# Substitutions in a nanobody designed against SarS

The target was SarS, an HTH-type transcriptional regulator from Staphylococcus aureus, and the binder was a 118-residue nanobody (VHH).

Target sequence: MKYNNHDKIRDFIIIEAYMFRFKKKVKPEVDMTIKEFILLTYLFHQQENTLPFKKIVSDLCYKQSDLVQHIKVLVKHSYISKVRSKIDERNTYISISEEQREKIAERVTLFDQIIKQFNLADQSESQMIPKR

Starting design: QVQLVESGGGLVQPGGSLRLSCVASGFTSDYTLVNWFRQAPGKEREFVAGVYILDDYVYYADSVKGRFTVSRDDAKNTVYLQMNSLKPEDTGVYYCKRLDFLRREKLWGQGTQVTVSS

Here is the predicted structure of the unmutated complex.
Amino acid sequence: MKYNNHDKIRDFIIIEAYMFRFKKKVKPEVDMTIKEFILLTYLFHQQENTLPFKKIVSDLCYKQSDLVQHIKVLVKHSYISKVRSKIDERNTYISISEEQREKIAERVTLFDQIIKQFNLADQSESQMIPKR
Amino acid sequence: QVQLVESGGGLVQPGGSLRLSCVASGFTSDYTLVNWFRQAPGKEREFVAGVYILDDYVYYADSVKGRFTVSRDDAKNTVYLQMNSLKPEDTGVYYCKRLDFLRREKLWGQGTQVTVSS
């Protein structure tokens, strides 16, 4: 059976409702936006200790102006550091020390715990799909 | 009480290999970061490599990337550091640090000596 446009619309409704409920759950527990949390988790899982800003723009589906603001918040709270190239100041890098990685891992742990506690399948499915 | 024991150090010639072990005794959780550090005499302790157990995410200091490999045996509560192509500058006492974020525990092992010399 093919995945038709009706199935796609239904799935988008379910995903939107799921994300709405998840954002409400996350914000009071972690004191940050979901986009900031996603950015932090992305950075945690990168192989490199220093990343070009251009790579982050390329890998994530954020507006560049929003990404800049999210990075500012994470720098302000000492999760990550911003480094400019001495040779070419157009090149901005994000660096993560081992101490920062430990701080980030604590947040990733909290995120995983929130996800495991977020039992959506039975209750949320009936709430997400409007009854006539 | 959880304790960490490093082992596998020794004397090796340049270009040689060693495999270090970090064994935890007691209960631990998957929400654990295990980092390897090393310290040469008269120098500050420096990060070498690490792993976040929950998702098997492994990361390396630039000085060891491509030469060292982290692996693990969860049944034995053990994290390994495979050190290949060893250089004299790899000489030092190697420590593991285990951070269990669910149990809120930070532990250091007592260290194992690695000496790379002709």
């Amino acid at each position: 059976m093919k995945y038709n446009n009706h199935d796609k619309i239904r799935d988008f409704i379910i995903i939107e409702a799921y994300m709405f409920r998840f954002k409400k759950k996350v914000k009071p527990e972690v004191d940050m936006t979901i986009k900031e949390f996603i950015l932090l988790t992305y950075l945690f899982h990168q192989q490199e200790n220093t990343l070009p800003f251009k790579k982050i723009v390329s890998d994530l589906c954020y507006k560049q102006s929003d990404l800049v603001q999210h990075i500012k918040v994470l720098v302000k709270h000492s999760y990550i550091s911003k480094v400019r190239s001495k040779i070419d100041e157009r090149n901005t890098y994000i660096s993560i020390s081992e101490e920062q990685r430990e701080k980030i891992a604590e947040r990733v742990t909290l995120f995983d715990q929130i996800i495991k506690q977020f039992n959506l399948a039975d209750q949320s499915e009936s709430q997400m799909i409007p009854k006539r | 009480q959880v304790q960490l024991v490093e082992s596998g150090g020794g004397l090796v010639q340049p270009g040689g290999s060693l495999r270090l072990s970090c064994v935890a005794s007691g209960f631990t959780s998957d929400y654990t970061l295990v980092n390897w550090f090393r310290q040469a005499p008269g120098k500050e302790r420096e990060f070498v490599a690490g792993v976040y157990i929950l998702d098997d995410y492994v990361y390396y200091a630039d000085s060891v990337k491509g030469r060292f490999t982290v692996s693990r045996d969860d049944a034995k509560n053990t994290v390994y550091l495979q050190m290949n192509s060893l250089k004299p500058e790899d000489t030092g006492v190697y420590y593991c640090k285990r951070l269990d974020f669910l149990r809120r525990e930070k532990l250091w092992g007592q260290g194992t000596q690695v000496t790379v010399s002709s």

Residues are numbered sequentially along each chain, without an antibody numbering scheme. All structures and outcomes here came from computational prediction, and none was measured in an assay.

The starting design sat against a helical face of SarS and a neighboring loop. In CDR1, Y31 lay against target T109, D112 and Q113 and hydrogen-bonded to D112, Q113 and K116. In CDR2, Y52 touched target F44 and V108 and hydrogen-bonded to T109, while D55 and Y57 met the stretch from F44 to Q46. In CDR3, K97 formed a salt bridge with target E102, and F101 covered A105, E106 and T109. Framework residues F37 and F47 rested against target E98.

Each trial made one substitution in the current lead, which at first was the starting design.

## Trial 1: L54Y

With L54Y, the binder was predicted to bind about as strongly as the current lead. In CDR2, L54 had rested against target D112. Tyrosine kept that contact and added a hydrogen bond to D112, while binder Y52 reached target A105 and binder L102 settled against Q113. A hydroxyl suits a carboxylate partner, but the extra contacts brought no clear gain, and leucine stayed.

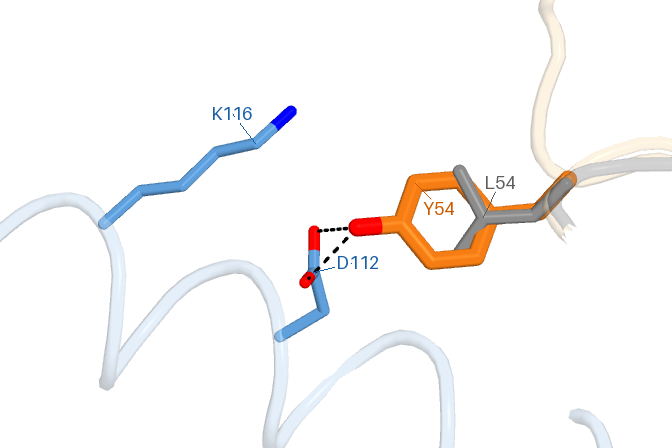
L54Y is shown with target D112 and K116, with the old side chain in gray, the new one in orange and target residues in blue. Here and below, any dashes link polar atoms that lie close in one sampled model; the text follows the consensus of the predictions, so the two can differ.

## Trial 2: L102F

The L102F variant was predicted to be a far worse binder than the current lead. L102, in CDR3, had only grazed target Q113. With phenylalanine, the binder could not be placed reliably, so there were no new contacts to examine. The faint original contact did not explain so large a drop, and the substitution was discarded.

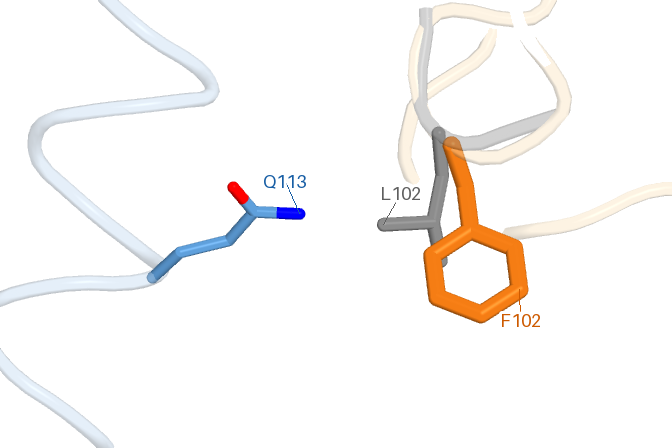
A close-up shows L102F with target Q113.

## Trial 3: D55N

For D55N, the predicted effect on binding was unfavorable. In CDR2, D55 had hydrogen-bonded to target H45, whereas the asparagine variant had no dependable placement. Asparagine is similar in size but replaces a hydrogen-bond acceptor with a donor and removes the charge. It may have paired less well with the histidine, though that remained an inference. D55 was retained.

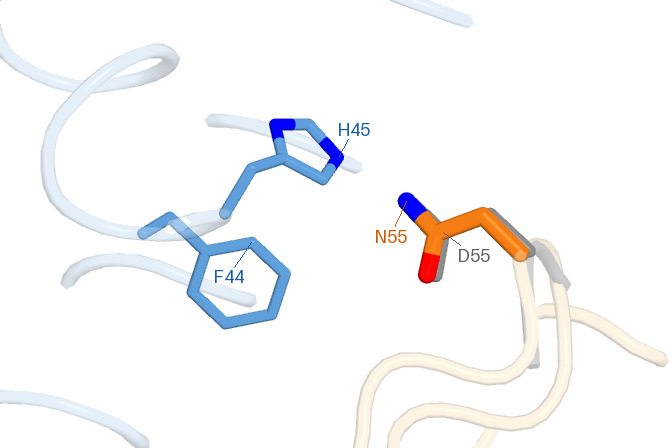
A close-up shows D55N with target F44 and H45.

## Trial 4: Y57F

Computationally, the binder carrying Y57F bound better than the current lead. In CDR2, Y57 had lain against target F44, H45 and Q46, hydrogen-bonding to R101 and to the backbone of F44 and Q46. Phenylalanine gave up those bonds but kept the packing and extended it to Q47, and binder Y52 gained contact with target A105.

A buried hydroxyl must give up its bonds to water, and this one may not have repaid that cost. Removing it may also have let the ring settle closer to the target loop. Y57F was carried forward into the new lead.

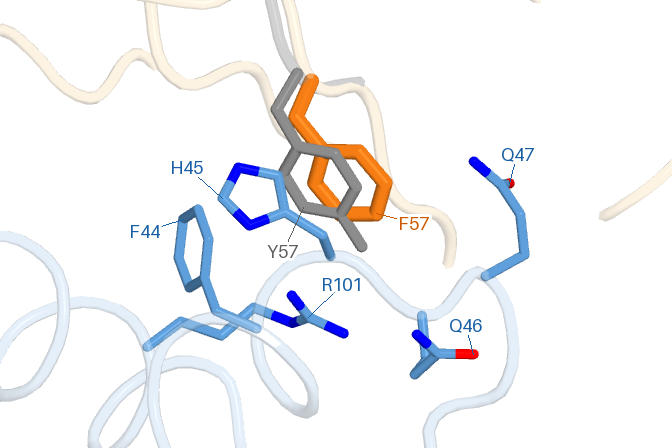
A close-up shows Y57F with target F44, H45, Q46, Q47 and R101.

## Trial 5: L33V

The L33V binder was expected to bind about as tightly as the current lead. In CDR1, L33 had pressed against target E102 and A105, which the shorter valine only brushed. Elsewhere, binder N35 gained a hydrogen bond to target E102, and binder D62 gained one to N49. These may have offset the looser packing, or that packing may have mattered little. Leucine stayed.

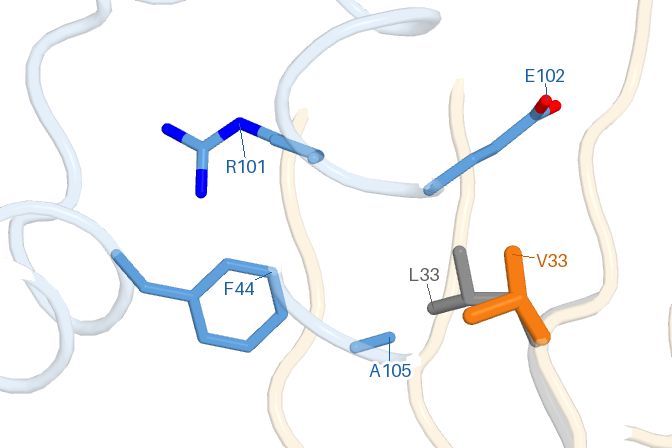
A close-up shows L33V with target F44, R101, E102 and A105.

## Trial 6: L102Y

The L102Y variant was modelled as roughly as good a binder as the current lead. Like leucine, tyrosine made only glancing contact with target Q113. Since this ring was tolerated, aromatic bulk alone could not account for the drop with phenylalanine, and the contacts left the difference unexplained. L102 was kept.

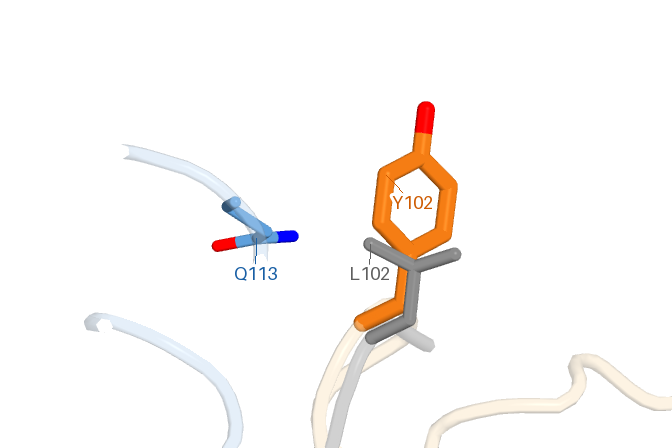
A close-up shows L102Y with target Q113.

## Trial 7: F57N

For F57N, the predicted effect on binding was neutral. F57 had spanned target F44 through Q47. Asparagine touched only F44 and H45 but hydrogen-bonded to the F44 backbone. Binder V58 lost its backbone hydrogen bond to target Q47, while binder D62 gained a bond to N49. A small amide apparently could trade packing for polar contacts here, so a ring was not essential. F57 remained.

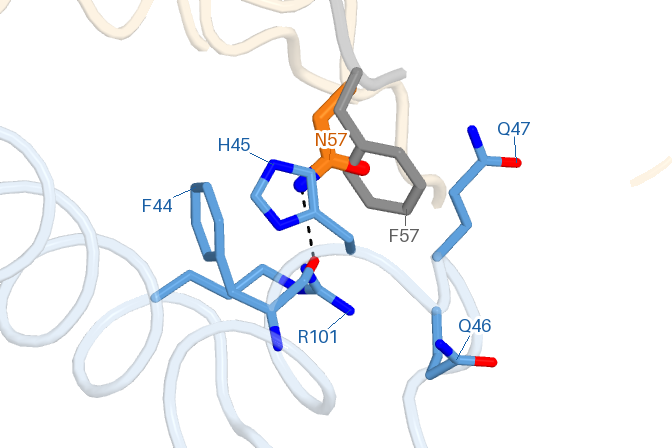
A close-up shows F57N with target F44, H45, Q46, Q47 and R101.

## Trial 8: L33Y

In the computation, the binder carrying L33Y bound far less well than the current lead. Leucine had fitted against target E102 and A105, but no trustworthy arrangement of the complex emerged with tyrosine. Given that the smaller valine was tolerated, the ring probably needed more room than this spot against the helix offered. The lead was unchanged.

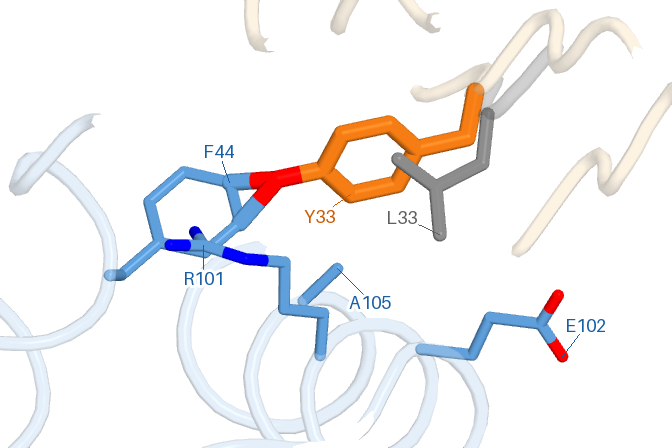
A close-up shows L33Y with target F44, R101, E102 and A105.

## Trial 9: K97H

With K97H, the binder was predicted to bind much more weakly than the current lead. K97, at the base of CDR3, had formed a salt bridge with target E102. The histidine variant could not be positioned with confidence. Histidine is shorter than lysine and mostly uncharged at neutral pH, so loss of the charge pairing was a likely cause. Lysine was retained.

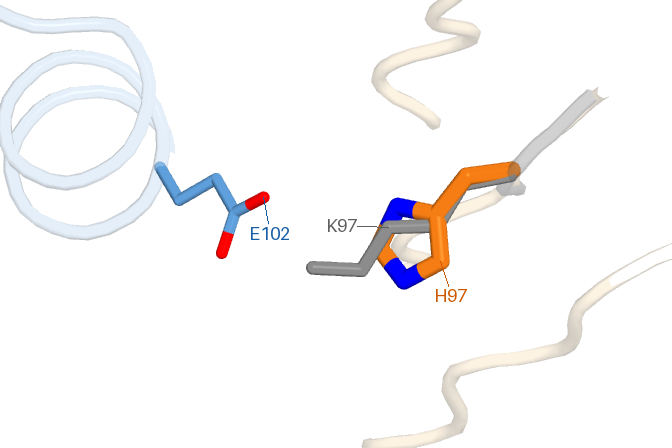
K97H is shown with target E102, with the variant laid onto the earlier design's pose.

## Trial 10: K106E

The K106E variant was predicted to be about as good a binder as the current lead. Neither lysine nor glutamate at this CDR3 position made lasting contact with SarS, which probably explained why even a charge reversal mattered so little. The substitution was not carried forward.

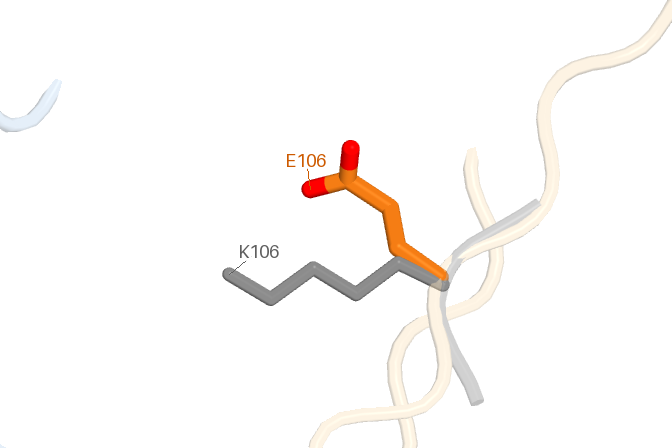
K106E is shown with the old binder laid onto the new pose, and no target residue is close enough to be drawn.

## Trial 11: F101Y

For F101Y, the predicted effect on binding was favorable. In the lead, F101 of CDR3 had lain against target E102, A105, E106 and T109. Tyrosine kept the packing with A105, E106 and T109 and hydrogen-bonded to the E102 backbone. Binder N35 also gained a hydrogen bond to E102, while binder Y52 lost contact with target A105.

The hydroxyl seemed to add a polar anchor while the ring stayed on the helix. F101Y joined Y57F in the new lead.

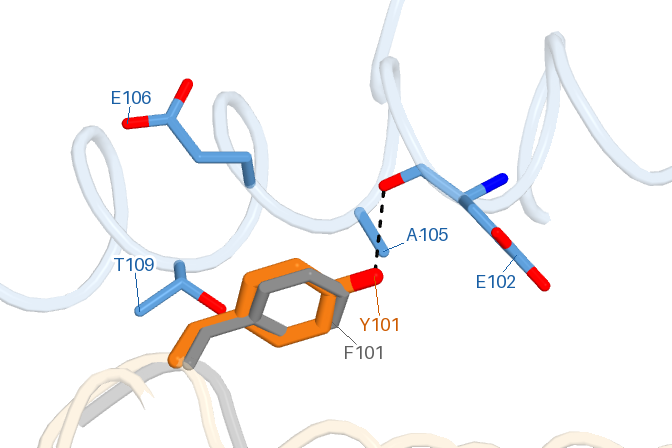
A close-up shows F101Y with target E102, A105, E106 and T109.

## Trial 12: D55T

Computationally, the binder carrying D55T bound comparably to the current lead. Threonine preserved aspartate's hydrogen bond to target H45 and also nestled against that residue. A negative charge therefore seemed dispensable, and the earlier drop with asparagine more likely reflected the geometry of its amide than its neutrality. D55 stayed.

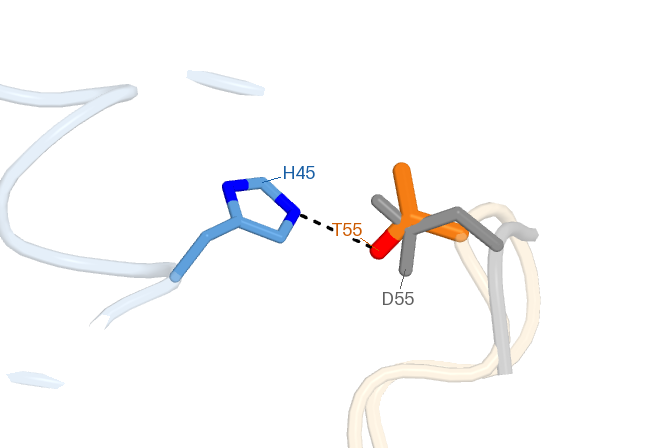
A close-up shows D55T with target H45.

## Trial 13: Y31P

The Y31P binder was expected to bind far more weakly than the current lead. Y31 had covered target T109, D112 and Q113 and hydrogen-bonded to D112 and K116, whereas proline made no persistent contact. Binder Y52 gained a hydrogen bond to the target T109 backbone, and binder L102 reached T109, but these did not compensate. Losing the ring and hydroxyl probably removed an anchor, and proline may also have distorted CDR1. Y31 was kept.

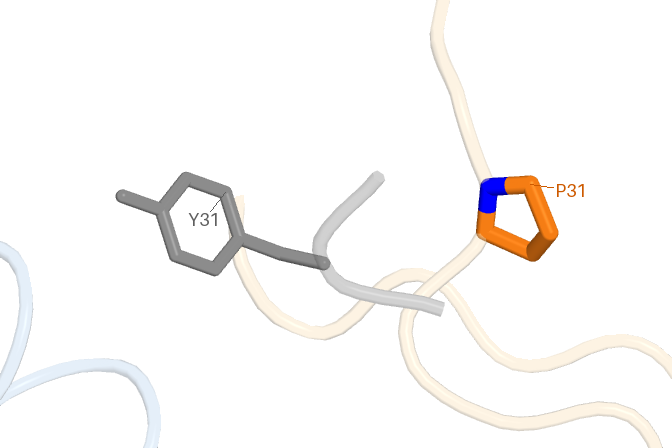
Y31P is shown with the old binder laid onto the new pose, and no target residue is near enough to appear.

## Trial 14: F57W

The F57W variant was modelled as a worse binder than the current lead. Tryptophan touched target F44 through Q47, as phenylalanine had, and added a hydrogen bond to the F44 backbone. Binder L33 also regained contact with target A105. These contacts did not explain the decline, although the larger ring may have fitted with some strain. F57 was retained.

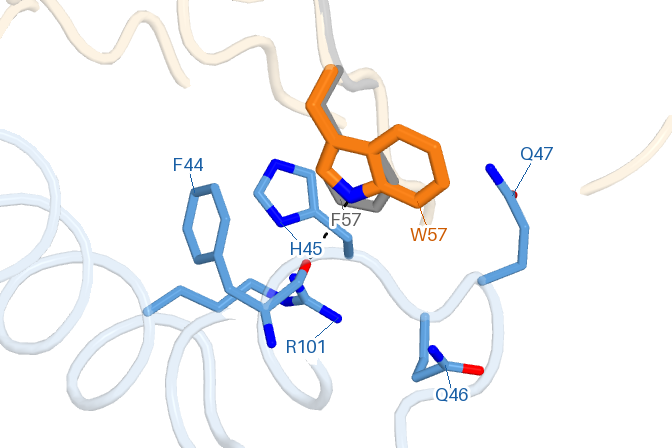
A close-up shows F57W with target F44, H45, Q46, Q47 and R101.

## Trial 15: F57M

For F57M, the predicted effect on binding was neutral. Methionine kept phenylalanine's contacts with target H45 and Q47 but lost F44 and Q46. Binder V58 lost its backbone hydrogen bond to Q47, while binder Y52 regained contact with target A105. A flexible, nonpolar chain apparently filled the site adequately, and the lead was unchanged.

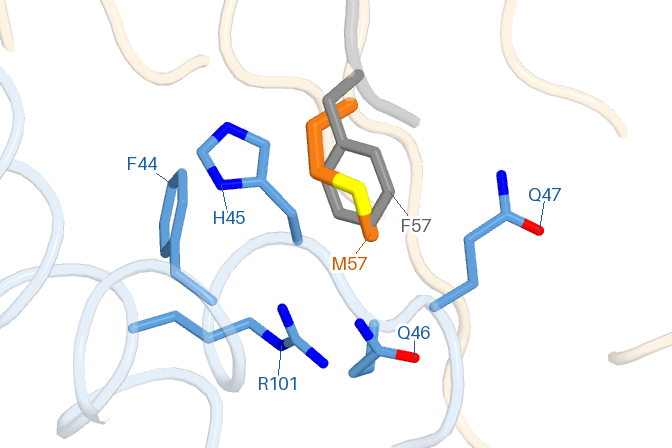
A close-up shows F57M with target F44, H45, Q46, Q47 and R101.

## The final design

The best design overall carried Y57F and F101Y. It was predicted to bind far better than the starting design, with moderate confidence in the modelled interface.

Final design: QVQLVESGGGLVQPGGSLRLSCVASGFTSDYTLVNWFRQAPGKEREFVAGVYILDDFVYYADSVKGRFTVSRDDAKNTVYLQMNSLKPEDTGVYYCKRLDYLRREKLWGQGTQVTVSS

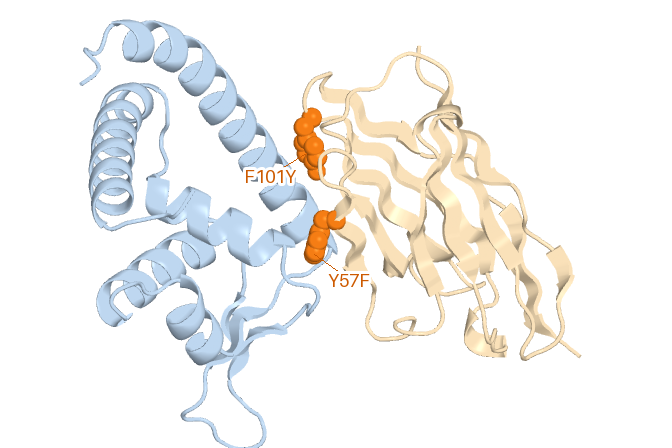
The whole final complex is shown with the target in pale blue, the binder in pale orange and the side chains that differ from the start as orange spheres.

## What the predictions favored against SarS

Along the target helix from E102 to K116, the predictions favored tyrosines that both packed and hydrogen-bonded: binder Y31 at D112 and K116, and Y101 across A105, E106 and T109. They also favored the long, positive K97 opposite target E102. Binder Y52, F37 and F47 stayed in the interface but were never varied.

Near target F44 through Q47, binder position 57 did well with phenylalanine and about equally with methionine or asparagine, while the larger tyrosine and tryptophan fared worse. Position 55 accepted aspartate or threonine as a hydrogen-bond partner for target H45, and position 33 suited a modest aliphatic side chain such as leucine or valine. The substitutions tried at binder positions 54 and 106 made little difference.

The predictions argued most strongly against proline at binder position 31, tyrosine at 33, histidine at 97 and, for unclear reasons, phenylalanine at 102. They also disfavored asparagine at 55. Extra hydrogen bonds did not reliably help, and side chains that fitted the available space seemed to matter at least as much.